# Refining a Minibinder Against an Oyster C-Type Lectin Domain Protein

The target is a C-type lectin domain-containing protein from oysters (Ostreidae).

Target sequence: MSKNNWTGFVVCVLFSGLIHVQAQPSNACPPYWIHHGLSCYSFITGLLSDWMEAVTFCRDVGAEIVEIQTNEENNFLKNYLLHNHKNADFWVGATDAFEEGHWLWISSQQPVKFTDWAPNEPYQGVGFECMTLTARHGFRWNDENCNHKWGFICKKEAENGGPIIIG

Starting binder: MTEEQKKILKRLLKLLEEQLEKLKKRMKETGEKNDPEFKSGIRTAVRIFDVLASGSEEDRAQYWDKIKSLFKKARE

In silico complex, binder last:
Amino acid sequence: MSKNNWTGFVVCVLFSGLIHVQAQPSNACPPYWIHHGLSCYSFITGLLSDWMEAVTFCRDVGAEIVEIQTNEENNFLKNYLLHNHKNADFWVGATDAFEEGHWLWISSQQPVKFTDWAPNEPYQGVGFECMTLTARHGFRWNDENCNHKWGFICKKEAENGGPIIIG
Amino acid sequence: MTEEQKKILKRLLKLLEEQLEKLKKRMKETGEKNDPEFKSGIRTAVRIFDVLASGSEEDRAQYWDKIKSLFKKARE
């Protein structure tokens, strides 16, 4: 299928004249990434980062900092965090640094349309804020100073568990 | 940062300034909010983020302030 962004691993059983690459049906996502829907998610808690570092880290690992497009995706993330990371806060991929009060998903450069702001957020103060999911708000959305160091969520397309692409 | 990264960063900032000056001029003439130069400016800022990722915390904060200032002036 031409839509696969298969970045899975090649089973390295290579012999002279016996190159065989097998499909890995359990490899829709890399090890330790969480598969949900058409996507893989990595929840980074051991490397507290500012927002710019988080954005770049996700790119460096072949993903993007998460952009939350639907209520279904949002509920998945909130439920996962409540059960697995209930005491940490996480950067996501939105900022209003380029136009105060107008939130933008940085990777797609699309306006934020679906929202789940915590009560009284985003705060009406100095602009140039970045978006977090915060534990004290049940992981509803909050704005924070982009230089603070938090966890973060990377997202990439899942592979369909189909054949390993031979390059 | 390497000298090559500093050169790239200087060129990207100059490009961003030029893009936002064009935006400012067209906004005064037309009032159009969704100007192509605004989107181009955001793309240039993202390229600056990529260079700054290997830089110091102080460099990232300084360039955040500069980038935010340039966008604010373009809207004024």

All structures and binding outcomes here are predictions, with no experimental measurements behind them.

## The target's Phe98 loop and its surroundings

Round 1 combines Lys33Leu, Phe71Arg and Arg75Lys in the binder. Lys33 forms a salt bridge with target Glu99, Phe71 rests against target Phe98, and Arg75 touches Glu99 while hydrogen-bonding to the Phe98 backbone. The set is predicted to destabilize the complex severely, and no reliable binding mode emerges. Disturbing several contacts with one loop is a plausible cause. The starting sequence remains the working design.

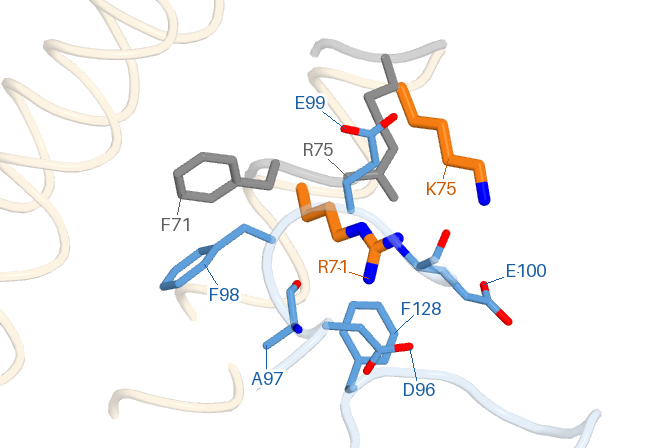
Phe71Arg and Arg75Lys overlaid on the earlier pose, with old side chains gray, new ones orange and target residues, including Phe98 and Glu99, blue. Dashes in these pictures mark polar contacts in a single prediction; only those that persist from model to model count as bonds in the text.

Round 2 makes Ile42Arg, Leu52Ala and Glu57Gln. Ile42 contacts target Phe98, Leu104 and Gln109, Leu52 meets target Met52, and Glu57 lies against target Lys149. The combination is predicted to be neutral and is not kept. Arg42 retains its neighbors and hydrogen-bonds to Gln109, Ala52 only grazes Met52, and Gln57 bonds to the backbone of target Asn147. Binder Asp50 also bonds to target Thr56, so polar gains may offset lost packing.

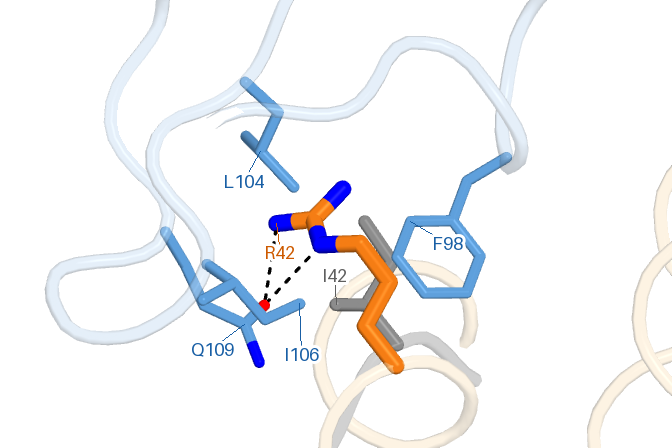
Ile42Arg beside target Phe98, Leu104 and Gln109.

## Along the target helix from Trp51 to Arg59

In round 3, Glu57Asp shortens the helix 3 residue touching target Lys149. It comes out behind in the prediction and is dropped. Asp57 forms a salt bridge with Lys149 but approaches target Asp50 and Glu53, whose repulsion may outweigh that gain in this particular design.

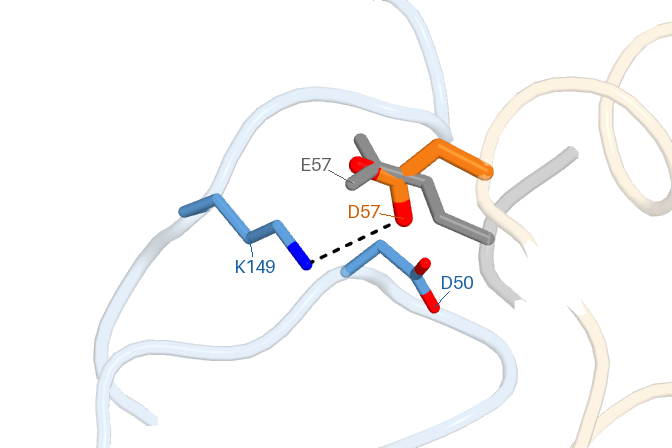
Glu57Asp with target Asp50 and Lys149.

Round 4 joins Lys39Thr, Asp50Gln and Trp64Val. Lys39 brushes target Gln109, binder Asp50 pairs with target Arg59, and Trp64 covers target Trp51, Met52 and Ala97. Together they are predicted to be strongly deleterious and are discarded. No convincing complex forms, perhaps because both a charge pair and a broad aromatic surface disappear.

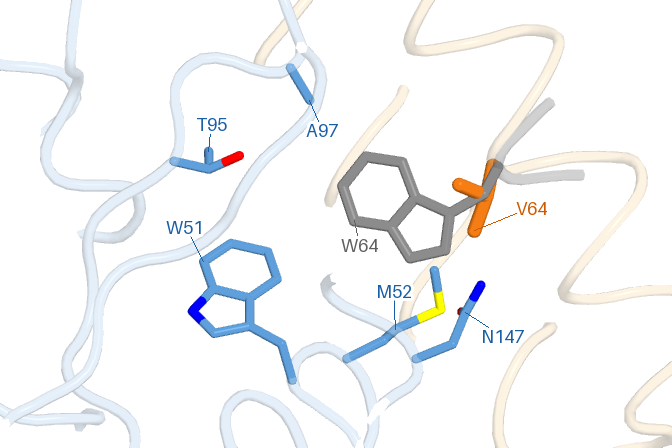
Trp64Val overlaid on the earlier pose near target Trp51, Met52 and Ala97.

Round 5 tests Asp50Glu, at the helix 2 partner of target Arg59. The mutation is expected to reduce affinity sharply and is rejected. The binder's placement becomes uncertain even though the charge is preserved, suggesting that side-chain length matters here.

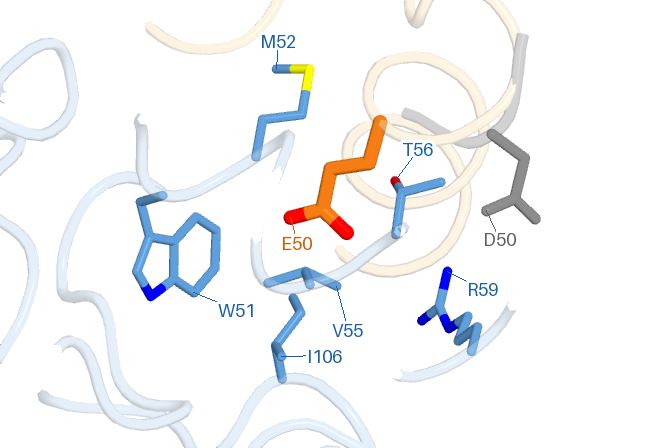
Asp50Glu overlaid on the earlier pose near target Thr56 and Arg59.

Round 6 introduces Arg60Tyr in helix 3. The arginine forms salt bridges with target Asp50 and Glu53, contacts target Met52 and lies near the like charge of target Lys149. Tyrosine is predicted to be very harmful and is not adopted. No dependable pose remains, probably because a neutral ring cannot compensate the two acids.

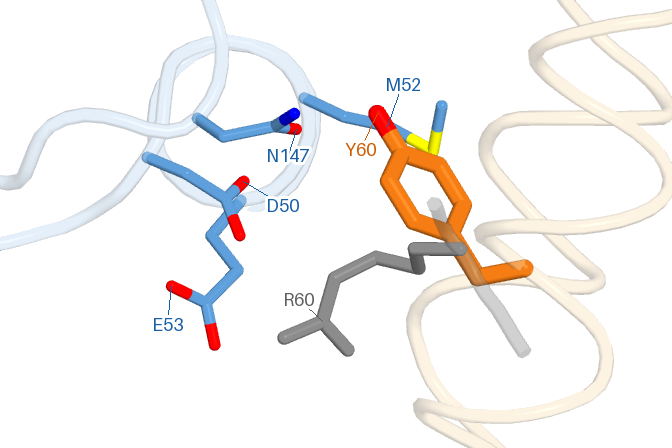
Arg60Tyr overlaid on the earlier pose near target Asp50, Met52 and Glu53.

## Helix 2 at the target's Leu104 patch

Round 7 makes Ile42Val, removing one carbon from the side chain facing target Phe98, Leu104 and Gln109. This is predicted to stabilize the complex greatly, and Val42 enters the working design. Valine keeps the same neighbors. Elsewhere, Lys39 gains a backbone hydrogen bond with target Gln109, binder Asp50 bonds to target Thr56, and Arg60 settles against target Asp50, while Lys33 loses its bridge to target Glu99. The smaller branched side chain may let helix 2 seat more snugly.

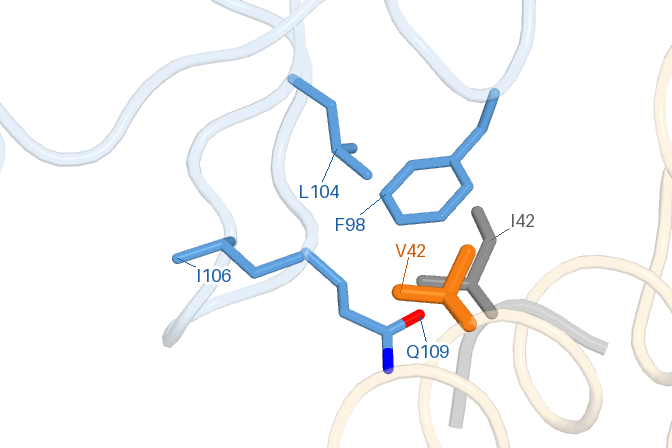
Ile42Val among target Phe98, Leu104, Ile106 and Gln109.

## Helix 3 and the aromatic contacts

Round 8 applies Lys72Ile to a helix 3 position with no persistent target contact. The variant comes out far behind in the prediction and is set aside. Isoleucine makes no lasting contact either, so the interface contacts do not explain the result.

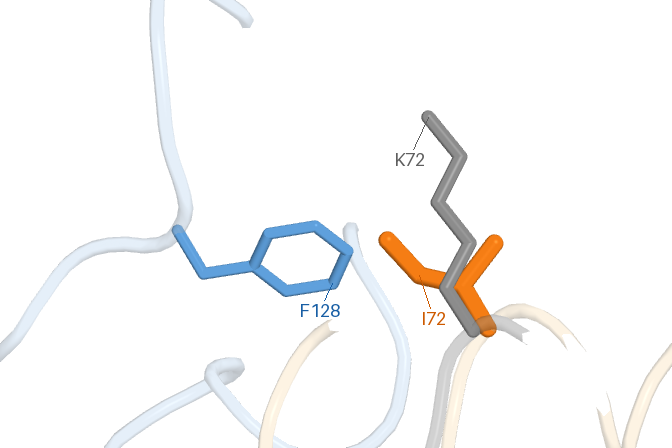
Lys72Ile with target Phe128.

Round 9 combines Glu57Ser, Trp64Tyr and Phe71Tyr. Glu57 now just reaches target Lys149, Trp64 contacts target Trp51, Met52, Ala97 and Cys146, and Phe71 meets target Phe98. The trio is expected to reduce affinity greatly and is dropped. Ser57 sits free and Tyr71 retains Phe98, but Tyr64 holds only Met52 and Cys146. The binder shifts, losing the hydrogen bonds from its Lys39 and Asp50 and the packing of its Leu52. The smaller ring at 64 may contribute, although its effect is not isolated.

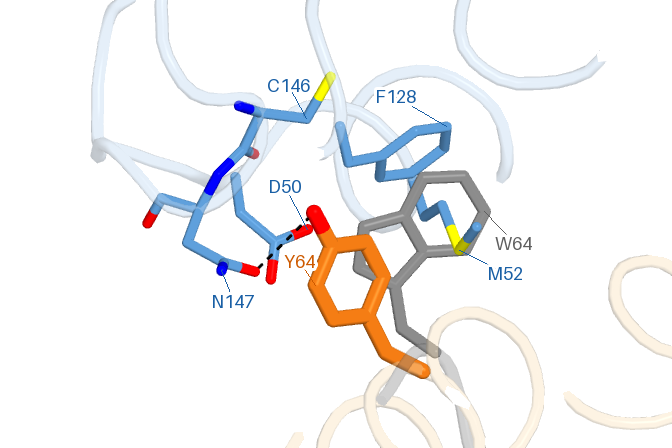
Trp64Tyr near target Met52 and Cys146, with the old binder overlaid on the new pose.

In round 10, Lys66Glu reverses a helix 3 charge that does not engage the target. It is predicted to be harmless but offers no advantage, so Lys66 stays. Binder Val46 gains contact with target Arg59, while Glu66 remains unengaged, which likely explains the tolerance.

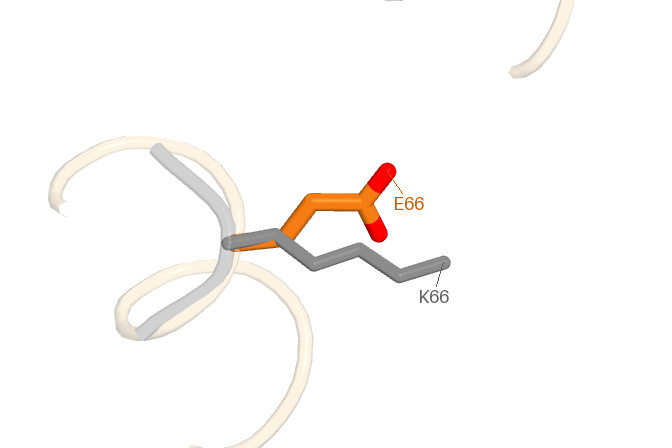
Lys66Glu, with no target residue near enough to draw.

Round 11 makes Val42Ile, Trp64Phe and Arg75Lys, at residues facing the target's Leu104 patch, Trp51 region and Phe98 loop, respectively. These are predicted to destabilize the complex heavily, and none is kept. The binding mode is unresolved. Undoing round 7 probably hurts, but the other mutations may too.

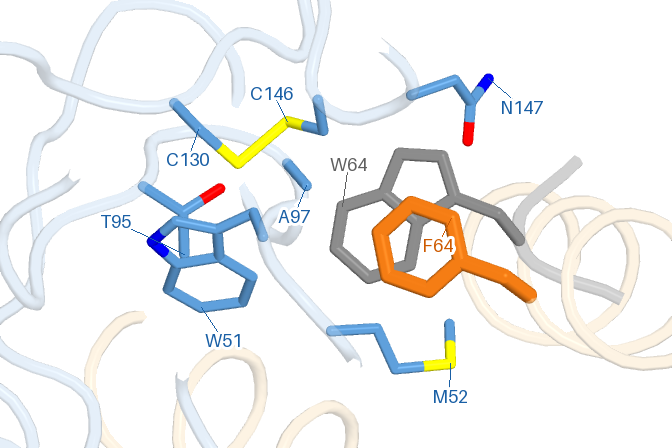
Trp64Phe overlaid on the earlier pose near target Trp51, Met52 and Cys146.

Round 12 brings together Phe49Met, Leu52Phe and Arg75Trp. Phe49 lies on target Trp51 and Met52, Leu52 shares that methionine, and Arg75 holds target Phe98 and Glu99. The set is predicted to be highly deleterious and is rejected. No trustworthy pose results; the new shapes may fit poorly at either patch.

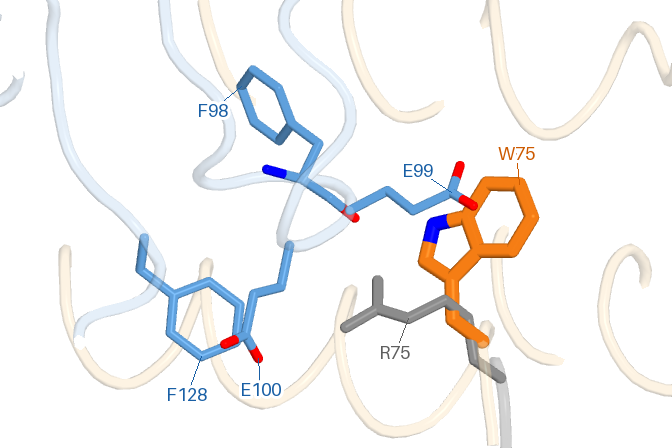
Arg75Trp overlaid on the earlier pose near target Phe98 and Glu99.

Round 13 isolates Trp64Phe, replacing the indole that spans target Trp51, Met52, Ala97 and Cys146. Alone, it is predicted to be very harmful, so tryptophan stays. Phe64 keeps Met52 and Ala97 and reaches target Phe128, but loses Trp51 and Cys146. Binder Phe49 gains target Phe98, while Lys39 loses its hydrogen bond and Lys68 leaves Ala97. A single ring seems too small to span this site.

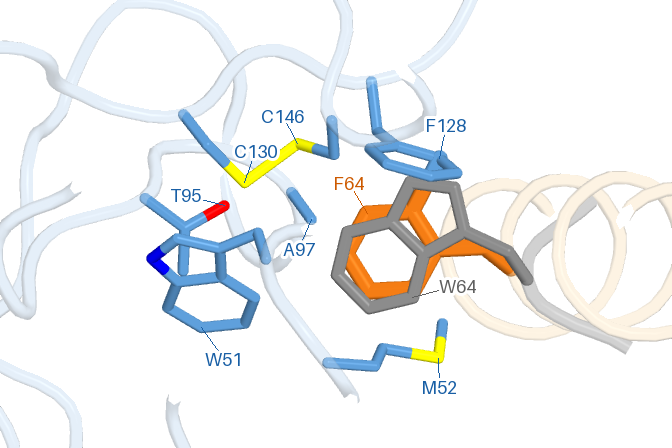
Trp64Phe among target Trp51, Met52, Ala97 and Phe128.

In round 14, Arg75Ala trims the side chain that touches target Glu99 and bonds to the backbone of target Phe98. Alanine comes out far behind in the prediction and is discarded. The binder finds no clear placement, suggesting that the long hydrogen-bond donor anchors this end of helix 3.

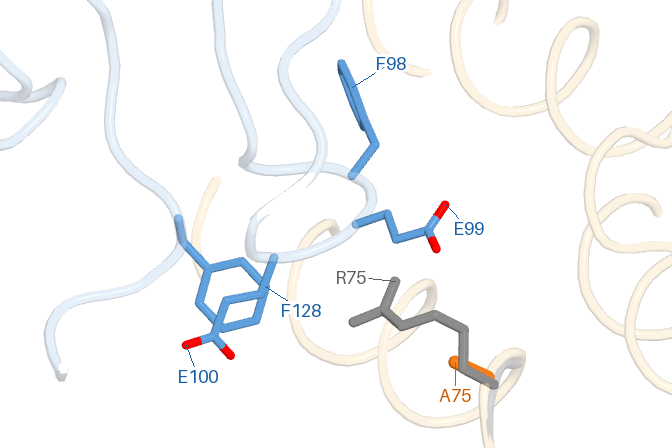
Arg75Ala overlaid on the earlier pose near target Phe98 and Glu99.

Round 15 alters helix 2 with Val42Phe, Phe49Gln and Asp50Trp. Val42 occupies the target's Leu104 patch, Phe49 covers target Trp51 and Met52, and binder Asp50 engages target Thr56 and Arg59. The combination is expected to reduce affinity steeply and is dropped. No credible pose appears; crowding, lost hydrophobic surface and a missing salt bridge could all contribute.

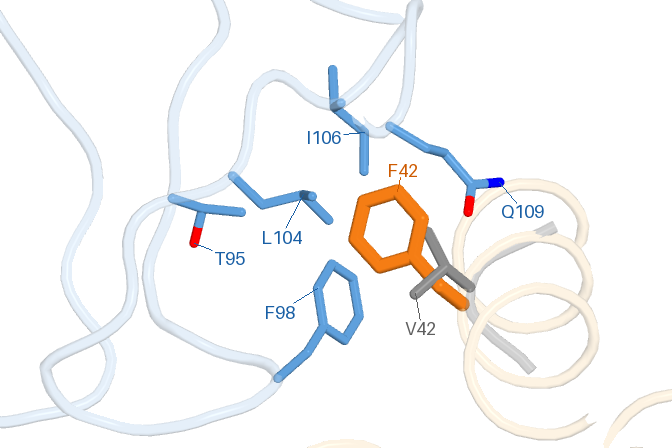
Val42Phe overlaid on the earlier pose near target Phe98, Leu104 and Gln109.

Round 16 tries Trp64Met at the site lined by target Trp51, Met52, Ala97 and Cys146. Methionine is predicted to be strongly deleterious and is not retained. The bound arrangement becomes uncertain, presumably because a flexible hydrophobic chain cannot replace a broad, rigid indole.

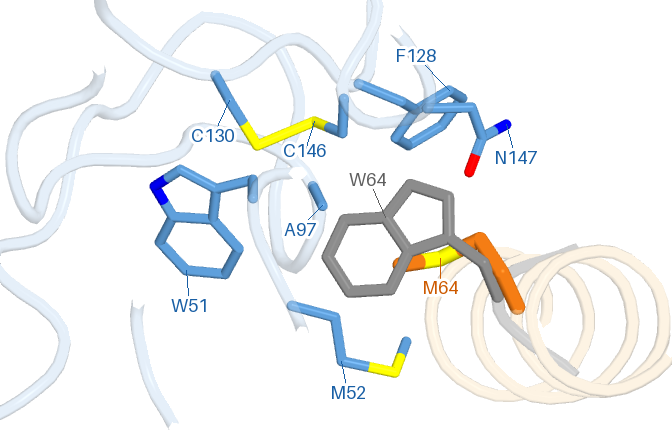
Trp64Met overlaid on the earlier pose near target Trp51, Met52 and Ala97.

## The charged edges

Round 17 returns to Glu57Asp, where glutamate only skims target Lys149. This time it is predicted to be beneficial and joins the working design. As in round 3, Asp57 bridges to Lys149 while lying near target Asp50 and Glu53, so its contacts do not explain the reversal. The two backgrounds differ only at binder position 42, and valine there may shift the balance of attraction and repulsion.

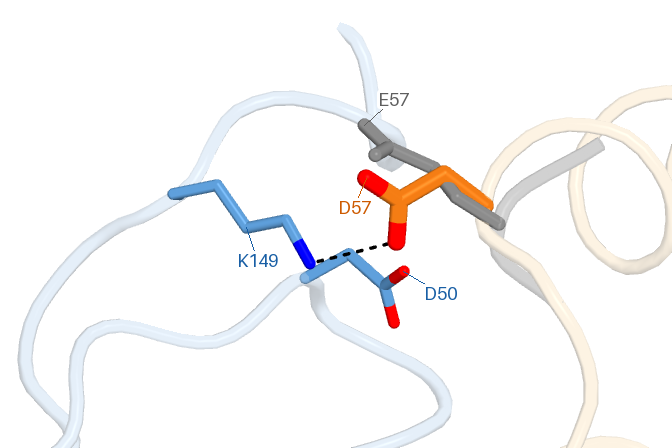
Glu57Asp beside target Asp50 and Lys149.

Round 18 makes Asn34Arg and Gly55Ala in the loops and Gln62Lys in helix 3. None of the original residues contacts the target consistently. The set is expected to enhance affinity and is carried forward. Arg34 forms a salt bridge with target Glu99, while Ala55 and Lys62 remain unengaged. Binder Val46 gains contact with target Arg59, and binder Asp50 loses its bond to target Thr56. Pairing Glu99 again is a plausible benefit, but no single mutation can be credited.

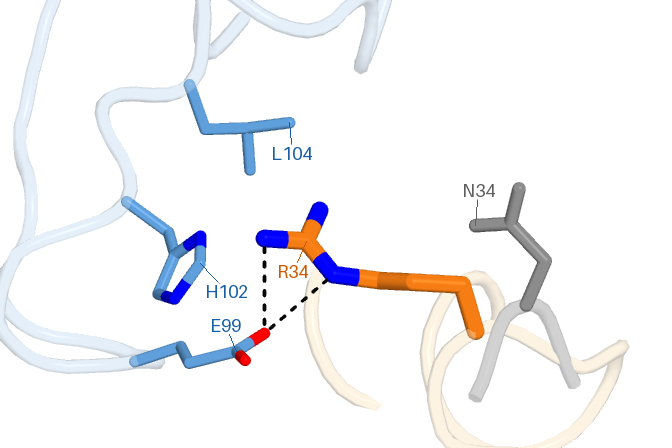
Asn34Arg with target Glu99, His102 and Leu104.

## The whole interface

The best design carries Asn34Arg, Ile42Val, Gly55Ala, Glu57Asp and Gln62Lys, and comes out far ahead of the start in the prediction.

Final binder: MTEEQKKILKRLLKLLEEQLEKLKKRMKETGEKRDPEFKSGVRTAVRIFDVLASASDEDRAKYWDKIKSLFKKARE

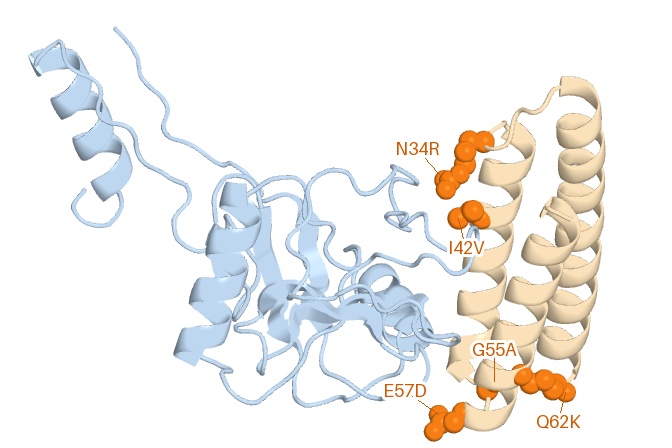
The final complex, with the target pale blue, the binder pale orange and side chains that differ from the start as orange spheres.

The predictions favor a closely fitted hydrophobic center: binder Trp64 across target Trp51, Met52, Ala97 and Cys146, and a compact Val42 against target Phe98 and Leu104. Binder Phe38, Phe49 and Phe71 add aromatic packing, though none is tested alone.

Around that center, they favor Arg60 facing target Asp50 and Glu53, Arg75 on the target's Phe98 loop, and possibly Arg34 beside target Glu99. Asp57 suits target Lys149 once Val42 is present. Aspartate is preferred to glutamate at binder position 50, although its salt bridge is not evident in the final model.

The predictions argue against shrinking Trp64, removing the arginines at 60 or 75, and placing isoleucine at 72. They also warn against assuming that a conservative mutation is safe, since one carbon at position 42, 50 or 57 changes the predicted binding.